Designing a minibinder against Arabidopsis ABCG3

A loop tyrosine, set between a cysteine and a methionine, is the most distinctive residue of our site on ABC transporter G family member 3 (ABCG3) from Arabidopsis thaliana.

The target sequence: IAWKDLTVTMKGKRKYSDKVVKSSNGYAFPGTMTVIMGPAKSGKSTLLRALAGRLPPSAKMYGEVFVNGSKSHMPYGSYGFVERETQLIGSLTVREFLYYSALLQLPGFLFQKRSVVEDAIQAMSLSDYANKLIGGHCYMKGLRSGERRRVSIARELVMRPHILFIDEPLYHLDSVSALLMMVTLKKLASMGCTLVFTIYQSSTEVFGLFDRICLLSNGNTLFFGETLACLQHFSNAGFPCPI

The starting design, a helical minibinder of 87 residues: SFEDIQELSRKIIRLTRELFQALALAQQGDPEEALRKIEDLEREIEELEDKIGKYSPLRAKYLREQVEKLREWIEYIRKIIEELLRE

The two are predicted to dock like this:
């Protein structure tokens, strides 16, 4: 997927539209992790939604988005989009939730749907939780935030998407859970899924797992490129070119 | 009491599972039986709503929200089953 001169405006409290994303350019290669980084109000979630075709009605997009070199919109079901906060069905176990999500979205034989579900469970490291209730309310104890986040991603994997957009995969995760999530996503990308996601901040260990970085501030793209190039650009390590 | 609310919550869990089991039954080739199970679920939900209605809105807020979600799912799944019956 690639984008060129992408501008997104939003209706403000005043009659004038505010530019939330300003002439952004970038791309994500198949099977790689491309991260959109930036502080609050940098436009990272808006850029993610623009790429996925998920902008709200109050937003207007200018510029171009290309999928495999085509200007066509992504067909429904060819991509997954994981919201920052997703509603799970706390009354179901992890396996049940994923299985019934598959029943609603995939035609086919029952054993094929089970295979897709088990693949998603394995891909998101959920094997130990598969028969546990999702829960998440004061009357139903269940999964912790890291496991819930992996379930929300696993639900989108049931569709076997080529491109997966994730809004803040590390949201409310501790450092250990965040590292596990990124290692899991890196492995998922290596298996052929193209990942594009937003991140507010990352540790040095997490940062090293990204393939490409789109750094935003106030809607402006400050940097786009490979992770190593990003480190050189901002660390100023190039002045004393150590060998 | 907290125990009564937990019991109603467990019933909501059971009805939710039975709804999705009815969806699976319809897709396995018996949409007529699946629709009959949906009708039974709707009657049980009416009884559940009556029991929840005996509590103040603040104490029963979670249960009311879960029943509303369950009714939305029932309507969605009913439409799927009815389309299967038309072939």
């Amino acid at each position: 997927i690639a984008w060129k001169d992408l501008t997104v405006t939003m209706k403000g409290k005043r009659k004038y539209s505010d530019k939330v994303v300003k002439s952004s350019n970038g791309y994500a290669f198949p099977g790689t992790m491309t991260v959109i980084m930036g502080p609050a109000k940098s436009g990272k979630s808006t850029l993610l939604r623009a790429l996925a075709g998920r902008l709200p009605p109050s937003a207007k997009m200018y510029g171009e988005v290309f999928v495999n070199g085509s200007k066509s919109h992504m067909p429904y079901g060819s991509y997954g989009f994981v919201e920052r906060e997703t509603q799970l069905i706390g009354s179901l176990t992890v396996r049940e939730f994923l299985y019934y999500s598959a029943l609603l979205q995939l035609p086919g034989f029952l054993f094929q749907k089970r295979s897709v579900v088990e693949d998603a469970i394995q891909a998101m490291s959920l094997s130990d939780y598969a028969n546990k209730l999702i829960g998440g309310h004061c009357y139903m104890k269940g999964l912790r935030s890291g496991e819930r986040r992996r379930v929300s991603i696993a639900r989108e994997l049931v569709m076997r998407p080529h491109i997966l957009f994730i809004d803040e995969p590390l949201y409310h995760l501790d450092s250990v859970s965040a590292l596990l999530m990124m290692v899991t996503l890196k492995k998922l990308a290596s298996m052929g899924c193209t990942l594009v996601f937003t991140i507010y901040q990352s540790s040095t260990e997490v940062f090293g797992l990204f393939d490409r970085i789109c750094l935003l501030s106030n809607g402006n793209t400050l940097f786009f490129g490979e992770t190593l190039a990003c480190l050189q650009h901002f660390s100023n390590a190039g002045f004393p070119c150590p060998i | 009491s907290f125990e009564d609310i937990q019991e109603l919550s467990r019933k909501i869990i059971r009805l939710t599972r039975e709804l999705f089991q009815a969806l699976a039954l319809a897709q396995q080739g018996d949409p007529e039986e699946a629709l009959r199970k949906i009708e039974d679920l709707e009657r049980e939900i009416e009884e559940l709503e009556d029991k929840i209605g005996k509590y103040s809105p603040l104490r029963a807020k979670y249960l009311r929200e879960q029943v509303e979600k369950l009714r939305e799912w029932i309507e969605y799944i009913r439409k799927i089953i009815e389309e299967l019956l038309r072939e």

All structures and outcomes here are computed predictions, and none has been tested by experiment. Each round edits the best design so far, called the parent.

Round 1. What happens when we change phenylalanine 20 to methionine, in the binder's first helix? Result: the variant scores below the parent, and the edit is dropped. A flexible side chain replaces a rigid aromatic ring, but neither design is placed reliably on the target, so contacts cannot explain the difference.

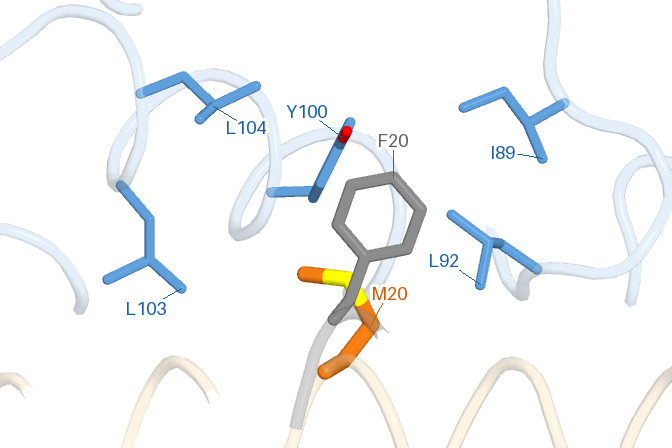
Phenylalanine 20 to methionine, with the old side chain in gray, the new one in orange, and target residues including Ile89, Leu92 and Tyr100 in blue. Only one of the repeated predictions is pictured each time, with dashes for its possible hydrogen bonds; a bond that most other predictions lack is treated as absent in the text.

Round 2. What about tryptophan 73 to tyrosine, in the third helix? Result: predicted binding is essentially unchanged. With either aromatic ring, the binder's position remains uncertain. It keeps Trp73.

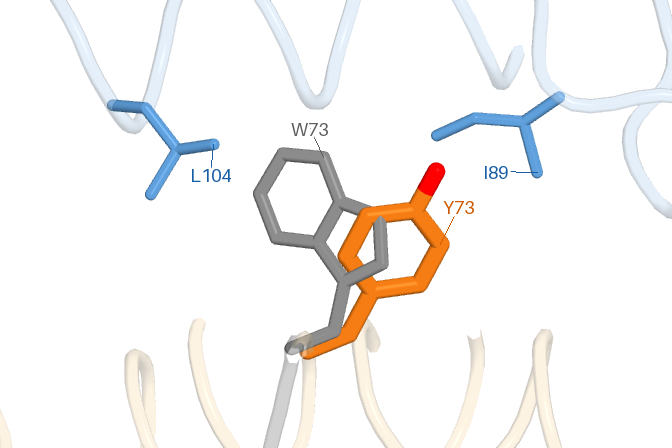
Tryptophan 73 to tyrosine, with target residues Ile89 and Leu104.

Round 3. Staying on that helix, how does glutamine 66 to histidine fare? Result: it scores about level with the parent, which stays. Trading an amide for a polar ring still leaves us without a dependable interface to inspect.

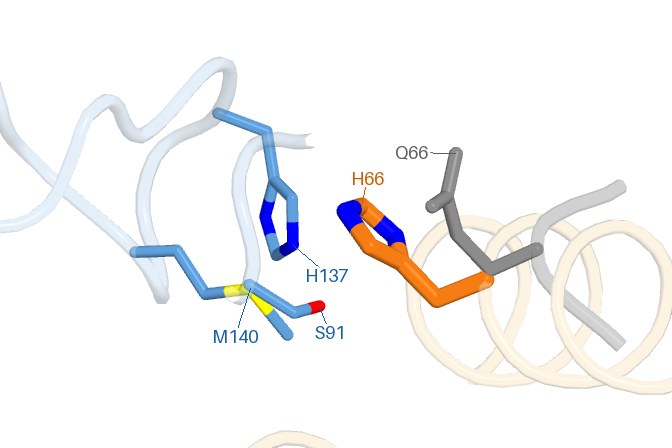
Glutamine 66 to histidine, with target residues Ser91, His137 and Met140.

Round 4. And if we change glutamine 66 to glutamate? Result: predicted affinity rises. The binder now takes up a well-defined position, with its Glu66 resting against His137 in a target loop. Glutamate is close to glutamine in shape but carries a negative charge. Since neither glutamine nor histidine settles the binder, a reasonable inference is that a carboxylate better suits the target histidine, which can donate a hydrogen bond. This variant becomes the parent.

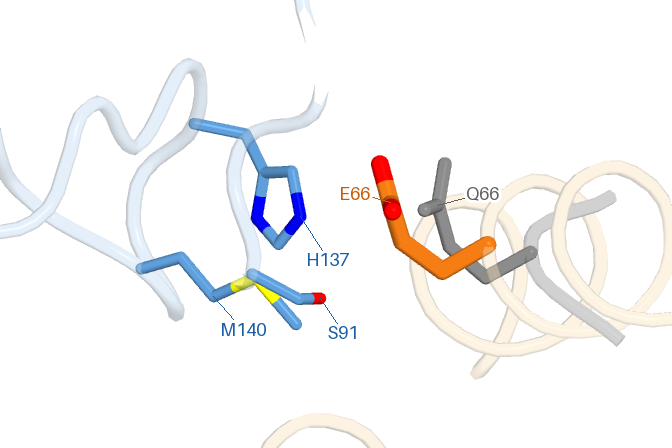
Glutamine 66 to glutamate, with target residues Ser91, His137 and Met140.

Round 5. What do you expect from arginine 17 to histidine together with alanine 24 to leucine, both in the first helix? Result: the calculation disfavors the pair, and the parent stays. The binder's Arg17 forms a salt bridge with target Glu96, whereas histidine keeps the contact but offers a hydrogen bond instead. The new Leu24 leans on target Leu103, which alanine only grazes, and binder Gln21 gains a hydrogen bond to target Tyr100. However, binder Ile13 loses target Met140, and binder Phe20 loses target Ile89 and Leu92. The lost salt bridge and packing may outweigh the gains, though we cannot separate the two edits.

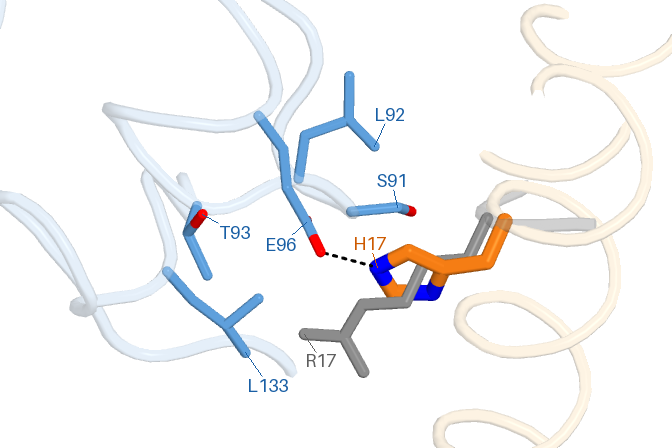
Arginine 17 to histidine, with target residues including Leu92, Thr93 and Glu96.

Round 6. Farther along the first helix, what does glutamine 27 to tryptophan do? Result: predicted affinity holds about steady. Glutamine donates a hydrogen bond to the backbone of target Leu103, while tryptophan lies against that leucine and target Pro107. Elsewhere, binder Ser9 and Glu66 pick up target Tyr139, and binder Gln28 meets target Leu110, but binder Ile5 and Trp73 lose target Tyr139 and Leu104, respectively. The exchanges seem to cancel, and the edit is not kept.

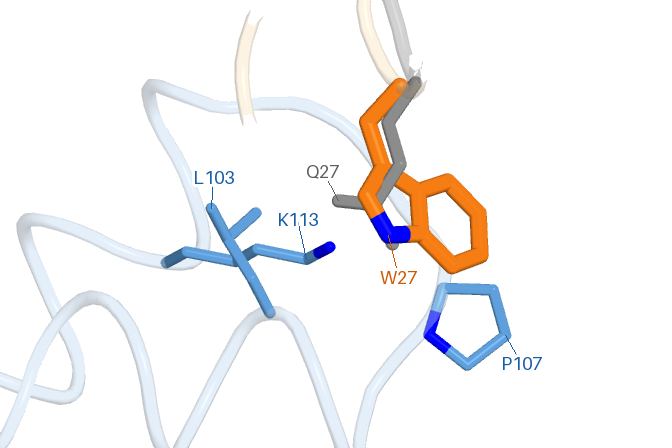
Glutamine 27 to tryptophan, with target residues Leu103, Pro107 and Lys113.

Round 7. What follows from changing arginine 17 to asparagine, phenylalanine 20 to valine and glutamate 66 to asparagine? Result: the variant scores far below the parent and is discarded. In the parent, these side chains supply the salt bridge to target Glu96, an aromatic ring among target Ile89, Leu92 and Tyr100, and the contact with target His137. All three replacements are shorter, two remove a charge, and the binder can no longer be placed with confidence. Losing several anchors at once is the likely cause, but the share of each is unknown.

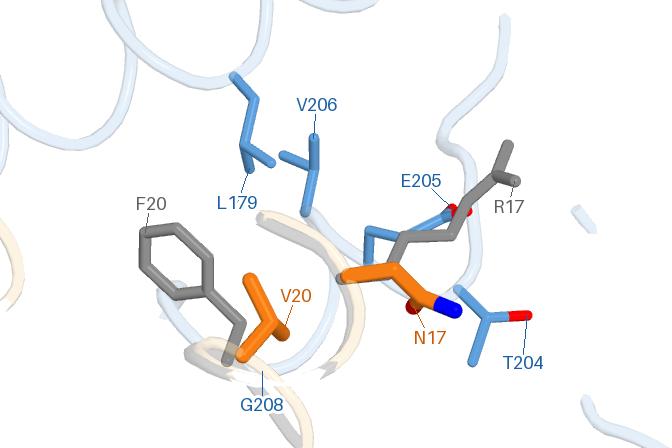
Phenylalanine 20 to valine and arginine 17 to asparagine, with the old binder laid onto the new pose and target residues including Leu179, Glu205 and Val206.

Round 8. How about glutamine 21 to arginine, alanine 24 to leucine and glutamine 27 to lysine? Result: predicted binding is improved, and all three edits enter the parent. Arginine, like the glutamine before it, only brushes target Tyr100. Leucine reaches target Leu103 and Leu110, where alanine hardly makes contact. Lysine exchanges the backbone hydrogen bond to target Leu103 for packing against that residue, and binder Leu23 joins in. Fuller coverage of this hydrophobic patch is a plausible explanation. No single edit earns the credit, however, and the same leucine belongs to the disfavored pair of round 5.

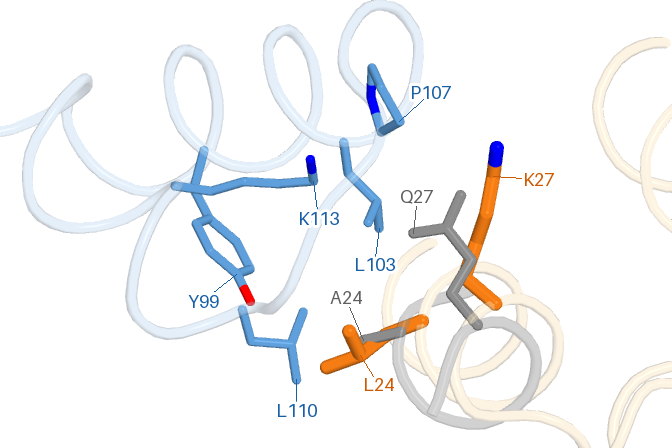
Glutamine 27 to lysine and alanine 24 to leucine, with target residues including Tyr99, Leu103 and Leu110.

Round 9. Where do lysine 27 to glutamine and tryptophan 73 to alanine take us? Result: predicted affinity falls sharply, so the parent stands. Its Lys27 lies on target Leu103 and its Trp73 on target Ile89, while the variant has no reliable placement. An earlier parent sits well with glutamine at position 27, so suspicion falls on the loss of the large ring at position 73, although that edit is not tested alone.

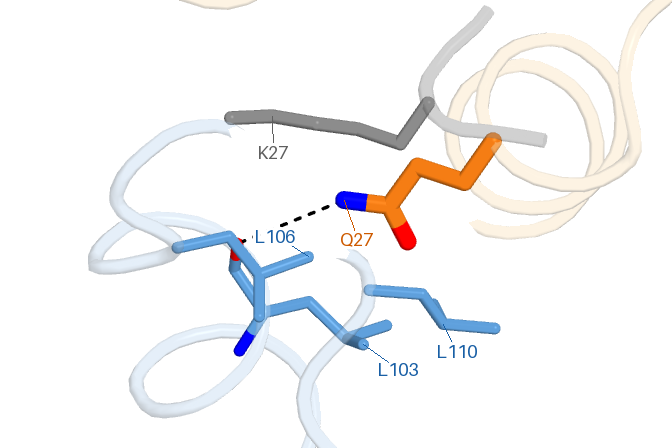
Lysine 27 to glutamine, with target residues Leu103, Leu106 and Leu110.

Round 10. What is the effect of arginine 21 to threonine? Result: predicted binding is reduced, and the binder keeps Arg21. Both side chains merely skim target Tyr100, so their own contacts do not explain the outcome. Nearby, binder Leu24 loses target Leu103 and gains target Phe111. Perhaps threonine, which branches close to the backbone and suits helices less well, disturbs how this stretch sits.

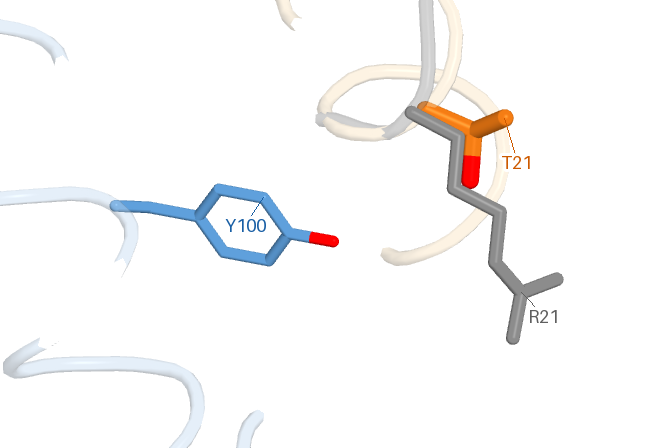
Arginine 21 to threonine, with target residue Tyr100.

Round 11. How does the calculation treat isoleucine 5 to glutamate with leucine 24 to tryptophan? Result: it has no real preference, and neither edit is carried forward. Glutamate reaches target Tyr139, whereas isoleucine has no lasting contact. Tryptophan rests on target Tyr99, giving up leucine's contacts with target Leu103 and Leu110. Binder Ile13 also meets target Cys138, and binder Tyr62 forms hydrogen bonds to the backbone of target His137 and Cys138. The gains at the loop may just offset the loss at the leucine patch.

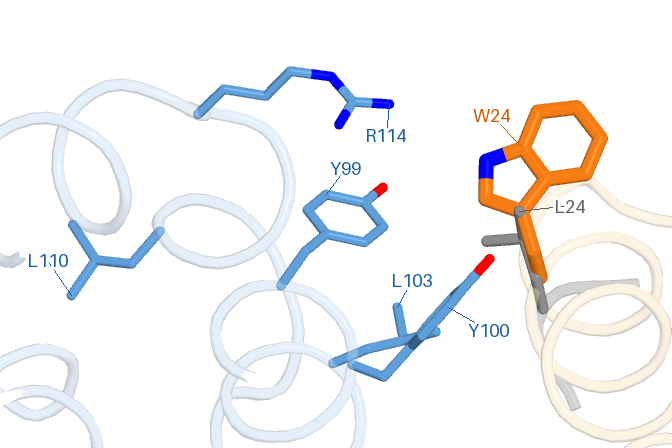
Leucine 24 to tryptophan, with target residues including Tyr99, Leu103 and Leu110.

Round 12. Near the start of the first helix, what comes of isoleucine 5 to leucine and serine 9 to alanine? Result: this pair scores far above the parent and is carried forward. Leucine settles against target Tyr139, which the parent's isoleucine does not steadily engage. Alanine fits against target Tyr139 and Met140, both of which serine scarcely touches. Binder Ile12, Ile13 and Leu24 also gain target Met140, Leu133 and Tyr99, respectively. Both new residues favor helices, and a less polar face probably suits the loop's aromatic and sulfur-bearing side chains. The gain belongs to the two edits together.

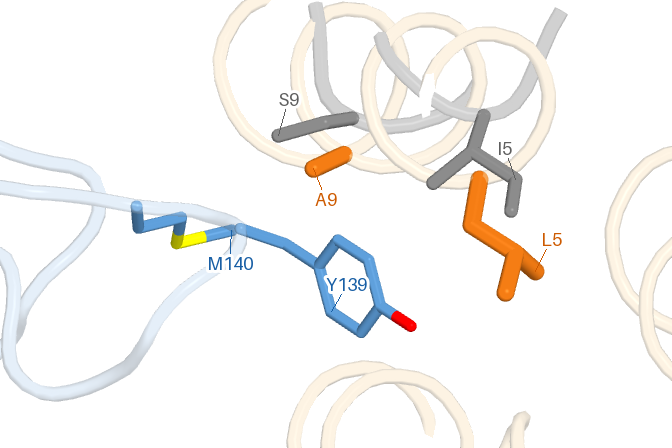
Serine 9 to alanine and isoleucine 5 to leucine, with target residues Tyr139 and Met140.

Round 13. What if we change arginine 17 to phenylalanine? Result: the edit is strongly disfavored by the calculation and is dropped. A neutral ring cannot replace arginine's salt bridge to target Glu96, and the binder's position becomes uncertain. Because this edit stands alone, it shows that position 17 matters to the prediction. A need for positive charge would also fit the histidine and asparagine variants.

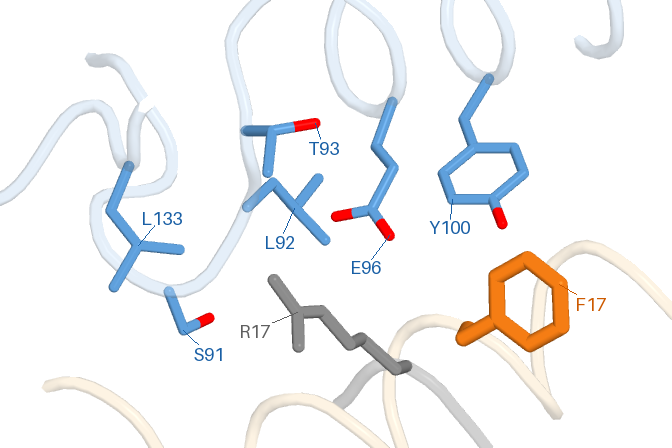
Arginine 17 to phenylalanine, with target residues including Leu92, Glu96 and Tyr100.

Round 14. What would you guess for leucine 5 to valine with lysine 27 to tyrosine? Result: predicted affinity falls, and the parent is retained. Valine still touches target Tyr139, and tyrosine adds target Pro107 and Leu110 to the Leu103 contact. Yet binder Phe2 loses target Tyr139, and binder Ala9 loses target Tyr139 and Met140. Instead, binder Ala9 and Ile12 meet target Cys138, and binder Ile13 meets target His137. The helix appears to fit the loop less well, though either edit could be responsible.

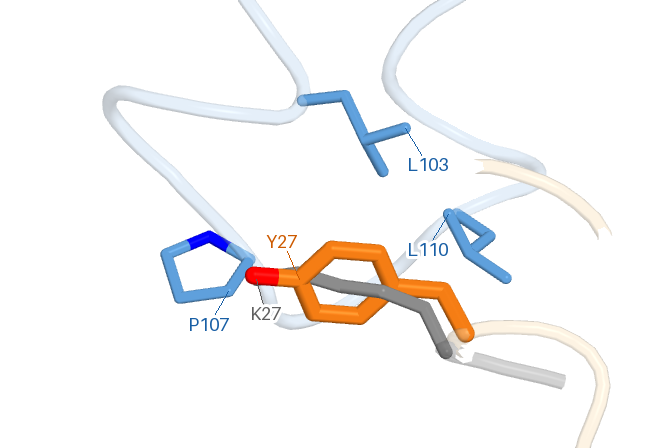
Lysine 27 to tyrosine, with target residues Leu103, Pro107 and Leu110.

The best design overall is the one from round 12, with predicted binding greatly improved over the start. It differs from the starting design by Leu5, Ala9, Arg21, Leu24, Lys27 and Glu66.

Its sequence: SFEDLQELARKIIRLTRELFRALLLAKQGDPEEALRKIEDLEREIEELEDKIGKYSPLRAKYLREEVEKLREWIEYIRKIIEELLRE

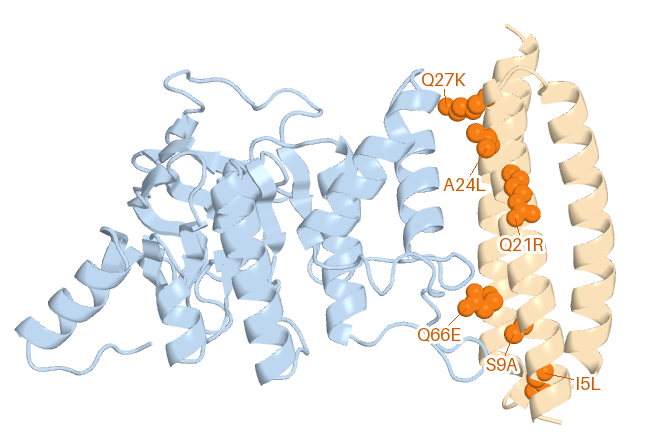
The whole final complex, with the target in pale blue, the binder in pale orange and the side chains that differ from the start as orange spheres.

So what does this target want from a binder? At the target loop bearing Tyr139 and Met140, the predictions favor a nonpolar face made of binder Phe2, Leu5, Ala9, Ile12 and Ile13. From the third helix, binder Tyr62 and Leu63 add packing, and a carboxylate is preferred at position 66, where it forms a hydrogen bond with target His137.

Opposite target Glu96, the predictions favor the long, positively charged arginine at binder position 17. They also favor aromatic rings at binder positions 20 and 73, which together cover target Ile89, Leu92, Tyr100 and Leu104. Binder Leu23, Leu24 and Lys27 supply aliphatic surface around target Leu103.

On the same computed evidence, avoid removing the charge at binder position 17 or placing threonine at 21, and be wary of small side chains at 20 and 73. Larger rings at 24 or 27 bring no predicted gain in the variants tried, so judge each new contact alongside what the rest of the interface gives up.